The binder covered a largely helical surface of a HigA family addiction module antidote protein from the Terrabacteria group, together with a loop near the start of the chain. This surface mixed acidic side chains with hydrophobic ones. The binder was a nanobody of 118 residues.

Target sequence, possibly one domain of the protein: MSTERRLSPIHPGKILNEEFLVPMQVSQYRLAKEMGVDATRIHSIVKGKRAITAETALLLGRFFGNSPGFWMGLQSQYDLEVAQDRLSESYPIGTETDRSGWVQAG

Starting nanobody: QVQLVQSGGGLVQAGGSLRLSCAASVRLSYVYYAGWYRQAPGKQRELVADIYRSGRTNYADSGKGRFTISRDNAKNTVYLQMNRLKPEDTAVYYCHAIVYVGKVSSAWGQGTQVTVSS

Folding the sequences together gives this model.
Amino acid sequence: MSTERRLSPIHPGKILNEEFLVPMQVSQYRLAKEMGVDATRIHSIVKGKRAITAETALLLGRFFGNSPGFWMGLQSQYDLEVAQDRLSESYPIGTETDRSGWVQAG
Amino acid sequence: QVQLVQSGGGLVQAGGSLRLSCAASVRLSYVYYAGWYRQAPGKQRELVADIYRSGRTNYADSGKGRFTISRDNAKNTVYLQMNRLKPEDTAVYYCHAIVYVGKVSSAWGQGTQVTVSS
């Protein structure tokens, strides 16, 4: 009987900070100002406490010059991985597969 | 569909070194995040080190000062150099990547066993 194995899903805020803000020397305050949103919203996203919504994805895409689909994709992948970990916790050991065998094809 | 192929594991005596490799099926310019994780028997999978496309890196305390993550864009490969290995570094090591090629996807490598004998 193995213990539950947990993924460490990468929140899109980590990508925003480590790939965009820090290397480009853009502060969270400046980003928020340019996006027309409250600075605490950007802070919460960077800390992994708040999701990137479609509206936020559009604003980020405009500021950074990349696709809003990039930001939505990061959020969607994160949400899927979090849910997958939660569902793996719901299927304890025995005859069940680990989280990698969660989905069965017919 | 992105694939990650690992190599470089094996058995080594304490104090020794190993370099793990993770070759991506796409150019690393599409790889926005790569991380090395490990899982020992009976323990949860844990992050060891990660690297962003920007070059920024982070290290878990367990390997800080002994492990180095790097990217080689010419070889489409992410490396984990592990020095001064200890028996407690024994685990299966996995690479993980987040990729954007028209859409976001992620992948895990197949895993490679690292065994450090005393």

All structures were computed, and effects on binding were inferred from those models rather than measured. Residues are numbered sequentially along each chain, without an antibody numbering scheme.

The nanobody's CDR2 loop lay against target residues Ile15, Glu18, Glu19, Val22 and Pro23. CDR3 covered the helix running from Phe70 to Glu81, while CDR1 reached Glu19 and Phe70. Both CDR1 and CDR3 touched the target's Ile10. Each variant was made from the best design so far, called the baseline, and compared with it.

## Variant 1: positions 33 and 53

The pair p.Tyr33Arg and p.Arg53Gly was predicted to reduce binding greatly. In the baseline, the binder's Tyr33 rested against target Ile10, and its Arg53 formed a salt bridge and a backbone hydrogen bond with target Glu19. The variant could not be placed reliably on the target. Arginine brought charge to a hydrophobic contact, while glycine removed a charged partner and probably loosened CDR2. Either could have been responsible, and neither was kept.

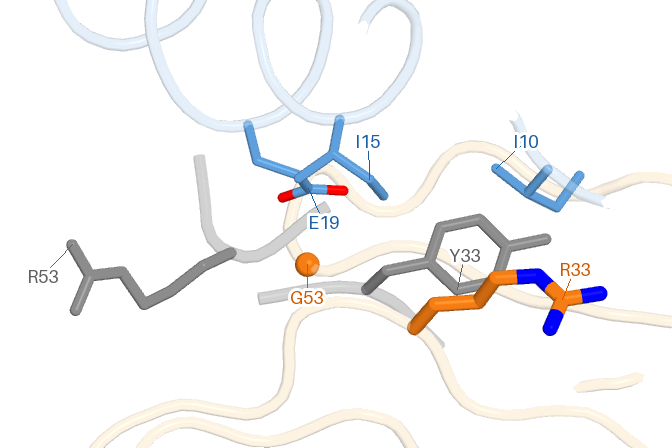
The substitutions p.Tyr33Arg and p.Arg53Gly, with old side chains in gray, new ones in orange, and target Ile10, Ile15 and Glu19 in blue. In every panel, a dashed line is a polar contact in that particular model; the text counts only contacts that most of the models share.

## Variant 2: positions 56 and 106

The variant carrying p.Arg56Lys and p.Ser106Arg was a worse predicted binder than the baseline. Arg56 in CDR2 had lain along target Val22 and Pro23 and paired with Glu18, while Ser106 in CDR3 had hydrogen-bonded to target Gln77 and Glu81. No dependable model of the new complex emerged. Lysine preserved the charge but lacked arginine's flat guanidinium group, and arginine may have been too long for the serine's site. The pair was dropped.

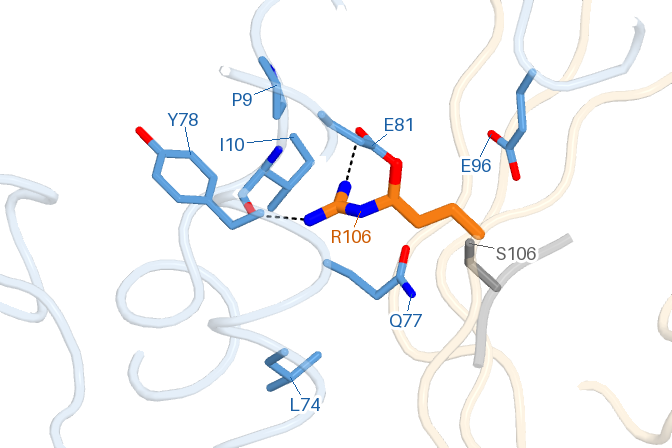
The p.Ser106Arg substitution among target residues including Ile10, Gln77 and Glu81.

## Variant 3: positions 52 and 53

In the models, p.Tyr52Trp with p.Arg53Gly made the binder far inferior to the baseline. Tyr52 in CDR2 had covered target Ile15 and Glu18, where a larger indole ring might not have fitted. The binding position became uncertain, and the pair was discarded. Both variants that lost the Arg53 salt bridge to target Glu19 had now fared badly, although each carried another substitution.

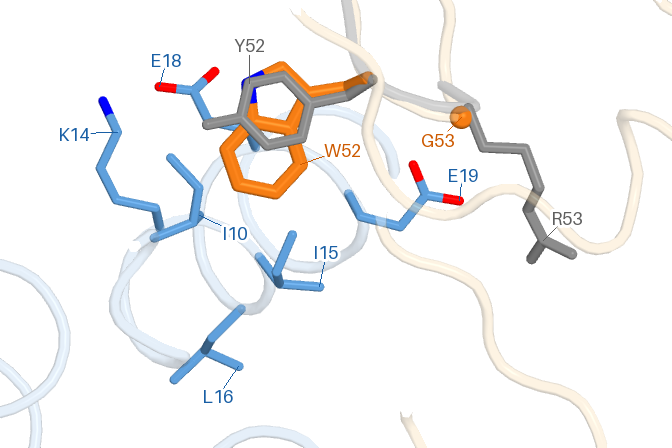
The p.Tyr52Trp and p.Arg53Gly variant laid onto the baseline pose, near target Ile15, Glu18 and Glu19.

## Variant 4: position 32

The substitution p.Tyr32His gave a large probable improvement. Tyr32 in CDR1 had touched target Glu19 and Phe70. Histidine kept these contacts and added a hydrogen bond to Glu19, suggesting that its smaller ring could offer a donor to the carboxylate while staying beside the aromatic group.

The binder also shifted on the target. Its Arg53 and Ser54 lost their backbone hydrogen bonds to Glu19, and its Val104 left Phe70, so the gain may have reflected the new seating as well as the new bond. His32 entered the baseline.

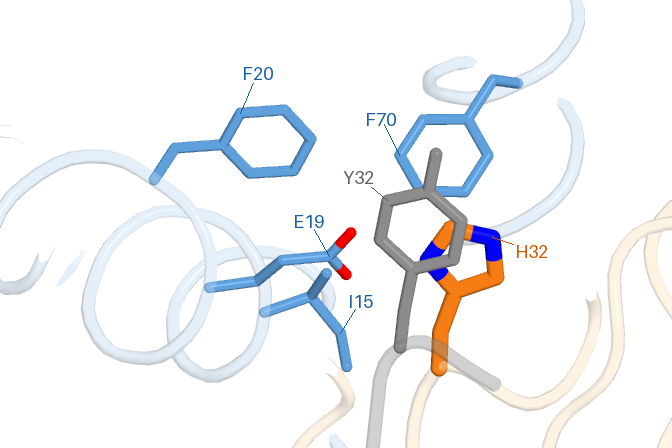
The p.Tyr32His substitution beside target Ile15, Glu19, Phe20 and Phe70.

## Variant 5: position 58

With p.Asn58Asp, the binder's modelled hold on the target was essentially unchanged. Asn58 in CDR2 had only grazed target Glu18, and aspartate made no persistent contact. A negative charge near a glutamate can be costly, but this position was apparently too peripheral for that to matter. Asn58 was retained.

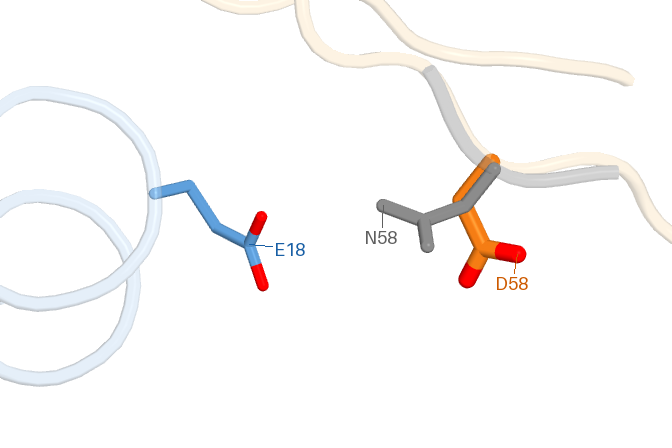
The p.Asn58Asp substitution and target Glu18.

## Variant 6: position 104

The substitution p.Val104Glu was predicted to weaken binding severely. Val104 in CDR3 had sat against target Gly73, Leu74 and Gln77, and the variant yielded no trustworthy complex. A glycine in a helix leaves a shallow patch that a small hydrophobic group can cover. Glutamate probably suited it poorly, being longer and costly to strip of water. Valine stayed.

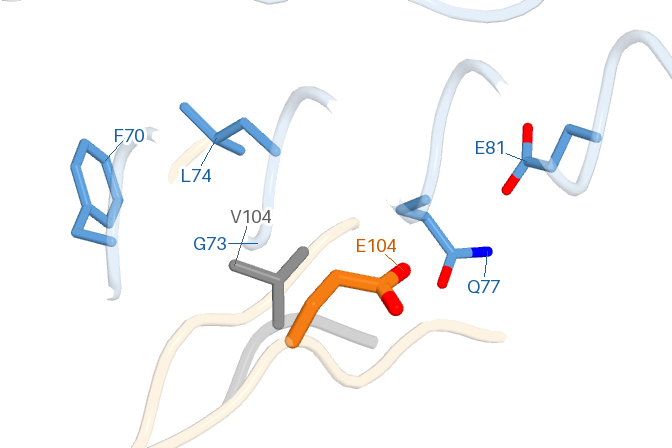
The p.Val104Glu variant laid onto the baseline pose, by target Gly73, Leu74 and Gln77.

## Variant 7: positions 52 and 98

The variant combining p.Tyr52Phe and p.Ile98Tyr was a better computed binder than the baseline. Phe52 lay against target Lys14, Ile15 and Glu18, just as the tyrosine had, so the hydroxyl seemed dispensable. In CDR3, Ile98 had touched only target Ile10. Tyr98 kept that contact, extended to Gln77 and Glu81, and hydrogen-bonded to the Ile10 backbone and to Glu81. The binder's Tyr100 also gained contact with target Gly69.

The visible gains centered on position 98, but the comparison could not divide the credit between the substitutions. Both joined His32 in the baseline.

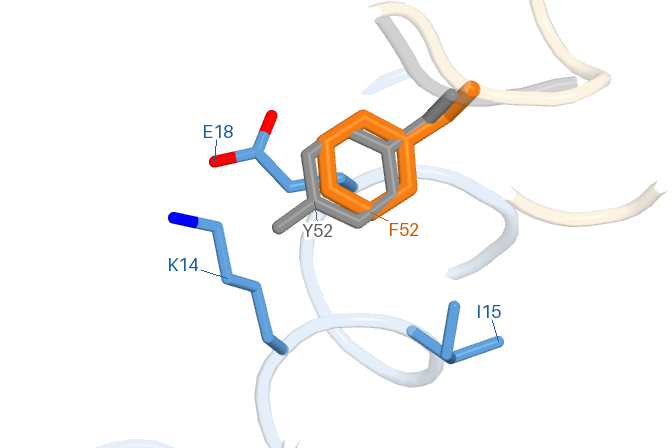
The p.Tyr52Phe substitution against target Lys14, Ile15 and Glu18.

## Variant 8: position 98

In predicted binding, p.Tyr98Leu left the binder on par with the baseline. Leucine touched only target Ile10, giving up the tyrosine's hydrogen bonds and its reach to Gln77 and Glu81. The contact between binder Tyr100 and target Gly69 also disappeared. These losses did not explain the even result, though they suggested that covering Ile10 mattered more than the polar additions. Tyr98 remained.

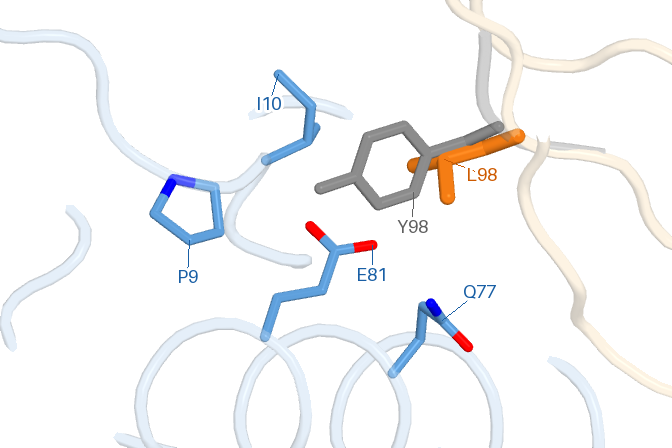
The p.Tyr98Leu substitution near target Pro9, Ile10, Gln77 and Glu81.

## Variant 9: positions 33 and 104

Together, p.Tyr33Met and p.Val104Met were a probable impairment. Met33 kept the contact with target Ile10 and added Ile15, while Met104 added target Phe70 to the patch that valine had covered. Wider contact therefore did not bring a better prediction. One possible reason was that flexible methionines pay more to become ordered than a ring or a branched side chain does. Neither was adopted.

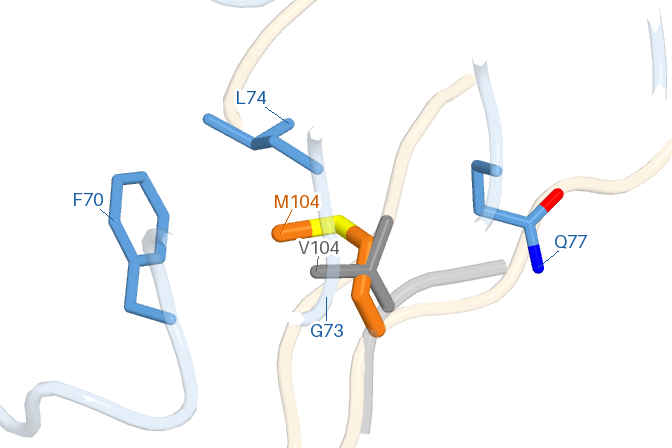
The p.Val104Met substitution over target Phe70, Gly73, Leu74 and Gln77.

## Variant 10: positions 32 and 104

With p.His32Asn and p.Val104Leu, the expected hold on the target was much weaker. The models did not settle on a convincing arrangement. Asparagine could in principle donate a hydrogen bond to target Glu19, as His32 had, but it had no ring to set against Phe70. Leucine was hydrophobic but may have been too large for the patch at target Gly73. Their effects could not be separated, and the baseline stood.

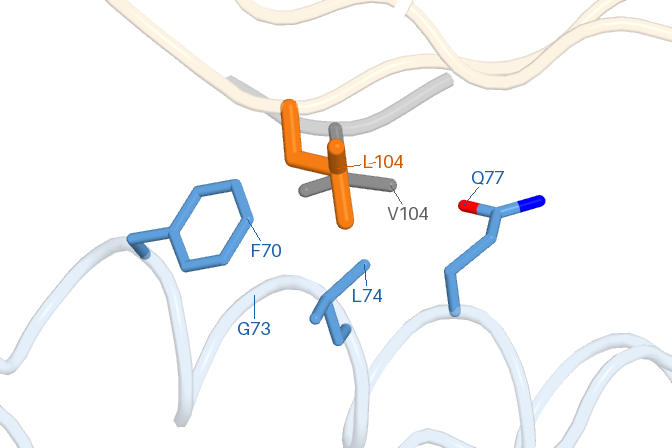
The p.Val104Leu substitution with target Phe70, Gly73, Leu74 and Gln77.

## Variant 11: position 100

The prediction for p.Tyr100Arg was a sharp reduction in binding. Tyr100 in CDR3 had rested on target Gly69 and Phe70, and with arginine there the binder could not be positioned reliably. An exposed glycine and a phenylalanine offer a natural seat for an aromatic ring, which a flexible, charged side chain presumably could not fill. Tyrosine was kept.

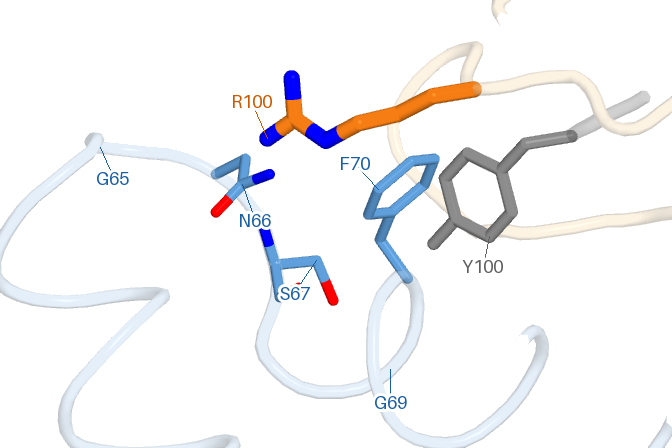
The p.Tyr100Arg substitution near target Ser67, Gly69 and Phe70.

## Variant 12: position 96

The p.His96Arg variant was about as good a predicted binder as the baseline. His96 in CDR3 had made only glancing contact with target Glu81. Arginine formed a salt bridge with it and hydrogen-bonded to the backbone of target Leu7 and Ser8. The new bonds may merely have repaid the cost of ordering the side chain and displacing water. The substitution was not carried forward.

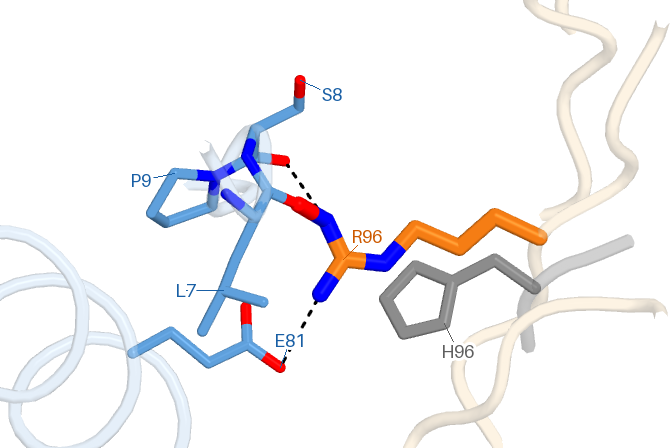
The p.His96Arg substitution with target Leu7, Ser8, Pro9 and Glu81.

## Variant 13: positions 54 and 56

By computation, p.Ser54Phe with p.Arg56Tyr made the binder markedly inferior to the baseline. Ser54 had hydrogen-bonded to the backbone of target Glu18 and touched Glu19 and Pro23, while Arg56 had formed a salt bridge with Glu18. The variant bound in a different orientation, with Phe54 at target Glu81 and Tyr56 at target Gly73. Exchanging polar anchors for bulky rings apparently dislodged CDR2 from its site, and the pair was set aside.

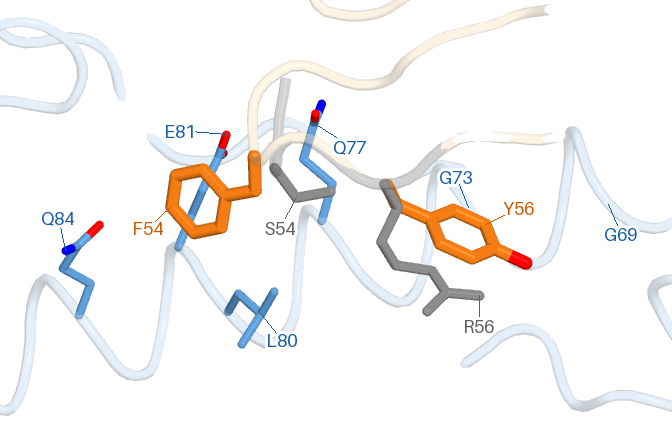
The p.Ser54Phe and p.Arg56Tyr substitutions, with the old binder laid onto the new pose, near target Gly73, Gln77 and Glu81.

## Variant 14: positions 100 and 105

The combination of p.Tyr100Ser and p.Ser105Asn was a large probable impairment. No credible complex was obtained. Serine was too small to replace the ring over target Gly69 and Phe70, whereas the binder's Ser105 had merely brushed target Gln77. Given the result with arginine at position 100, losing tyrosine was the likelier cause, although Asn105 was not tested alone. The baseline was unchanged.

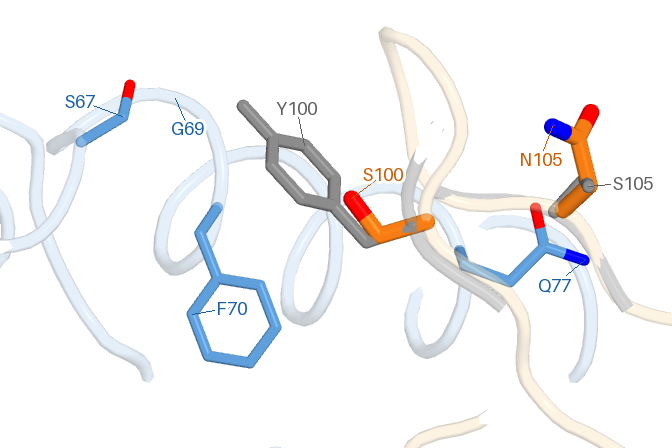
The p.Tyr100Ser and p.Ser105Asn variant laid onto the baseline pose, by target Gly69, Phe70 and Gln77.

## Variant 15: position 104

With p.Val104Gln, the predicted grip on the target was far weaker. Glutamine stayed against target Gly73 and Leu74 and hydrogen-bonded to the Phe70 backbone, but lost valine's contact with Gln77. Since this neutral analogue of glutamate also fared badly, charge alone was unlikely to be the difficulty. Every replacement tried here was longer than valine, consistent with a preference for a compact, nonpolar group. Val104 was retained.

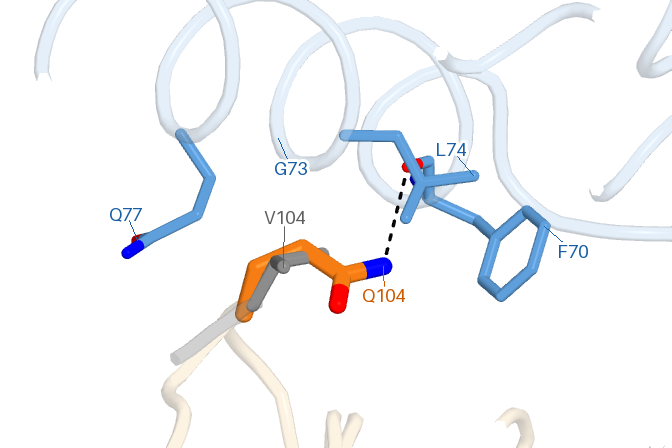
The p.Val104Gln substitution against target Phe70, Gly73, Leu74 and Gln77.

## Variant 16: positions 32 and 52

The reversions p.His32Tyr and p.Phe52Tyr were predicted to reduce binding substantially. Tyr32 touched target Glu19, Phe20 and Phe70 but lacked histidine's hydrogen bond, while Tyr52 met the same residues as phenylalanine. The backbone hydrogen bonds from binder Arg53 and Ser54 to Glu19 returned, evidently without compensating. Read alongside variant 4, this pointed to position 32 as the probable main cause. His32 and Phe52 stayed.

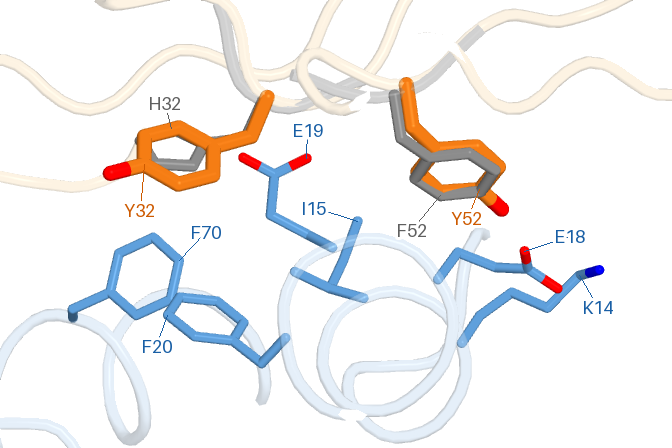
The p.His32Tyr and p.Phe52Tyr substitutions among target Lys14, Ile15, Glu18, Glu19 and Phe70.

## Variant 17: position 54

The p.Ser54Asp variant was a much poorer predicted binder than the baseline. Its placement on the target was unresolved. Ser54 had fitted beside target Glu19 and Pro23 while hydrogen-bonding to the Glu18 backbone. Aspartate lacked the hydroxyl donor and would have put negative charge beside both glutamates. Unlike position 58, this site lay within the interface, where repulsion was presumably hard to escape. Serine was kept.

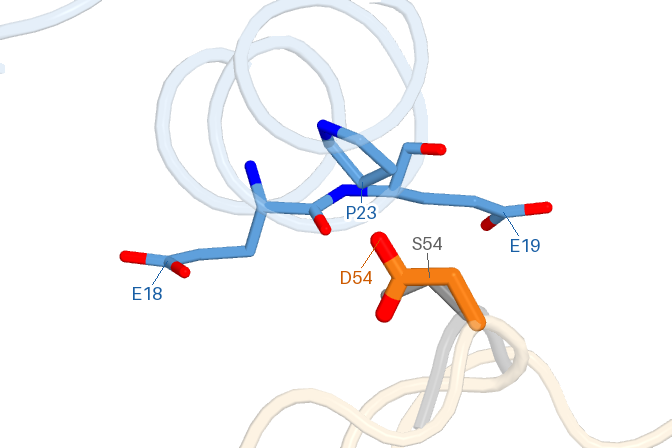
The p.Ser54Asp variant laid onto the baseline pose, beside target Glu18, Glu19 and Pro23.

## The resulting design

The best design was variant 7, which carried p.Tyr32His, p.Tyr52Phe and p.Ile98Tyr. Its interface was modelled with confidence, and its predicted binding was far better than that of the starting nanobody.

Final nanobody: QVQLVQSGGGLVQAGGSLRLSCAASVRLSYVHYAGWYRQAPGKQRELVADIFRSGRTNYADSGKGRFTISRDNAKNTVYLQMNRLKPEDTAVYYCHAYVYVGKVSSAWGQGTQVTVSS

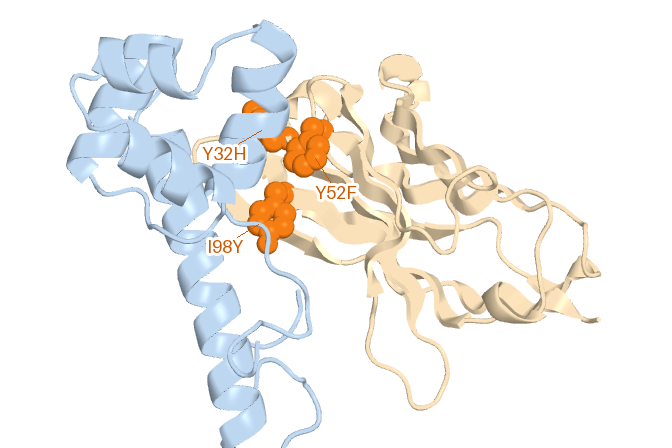
The whole final complex, with the target in pale blue, the binder in pale orange, and side chains that differ from the start as orange spheres.

## What the target favored

The predictions favored polar and positively charged partners for the target's Glu18 and Glu19. The clearest gain came from binder His32, which hydrogen-bonded to Glu19 while touching Phe70. The best design also held the small donor Ser54 between Arg53 and Arg56, which formed salt bridges to these glutamates, although neither arginine was replaced alone. Binder Asp50 paired with target Lys14 but was never varied.

On the less polar surfaces, the predictions favored close matching of shape: an aromatic ring at binder position 100 over target Gly69 and Phe70, and a compact valine at 104 against Gly73 and Leu74. Phe52 covered target Ile15, while Tyr33 and either tyrosine or leucine at 98 covered Ile10.

The models argued against negative charge at binder position 54, bulky rings at 54 and 56 together, long polar side chains at 104, and loss of the ring at 100. Extra polar bonds from positions 96 and 98 to the target's Glu81 and nearby loop brought no clear predicted benefit on their own.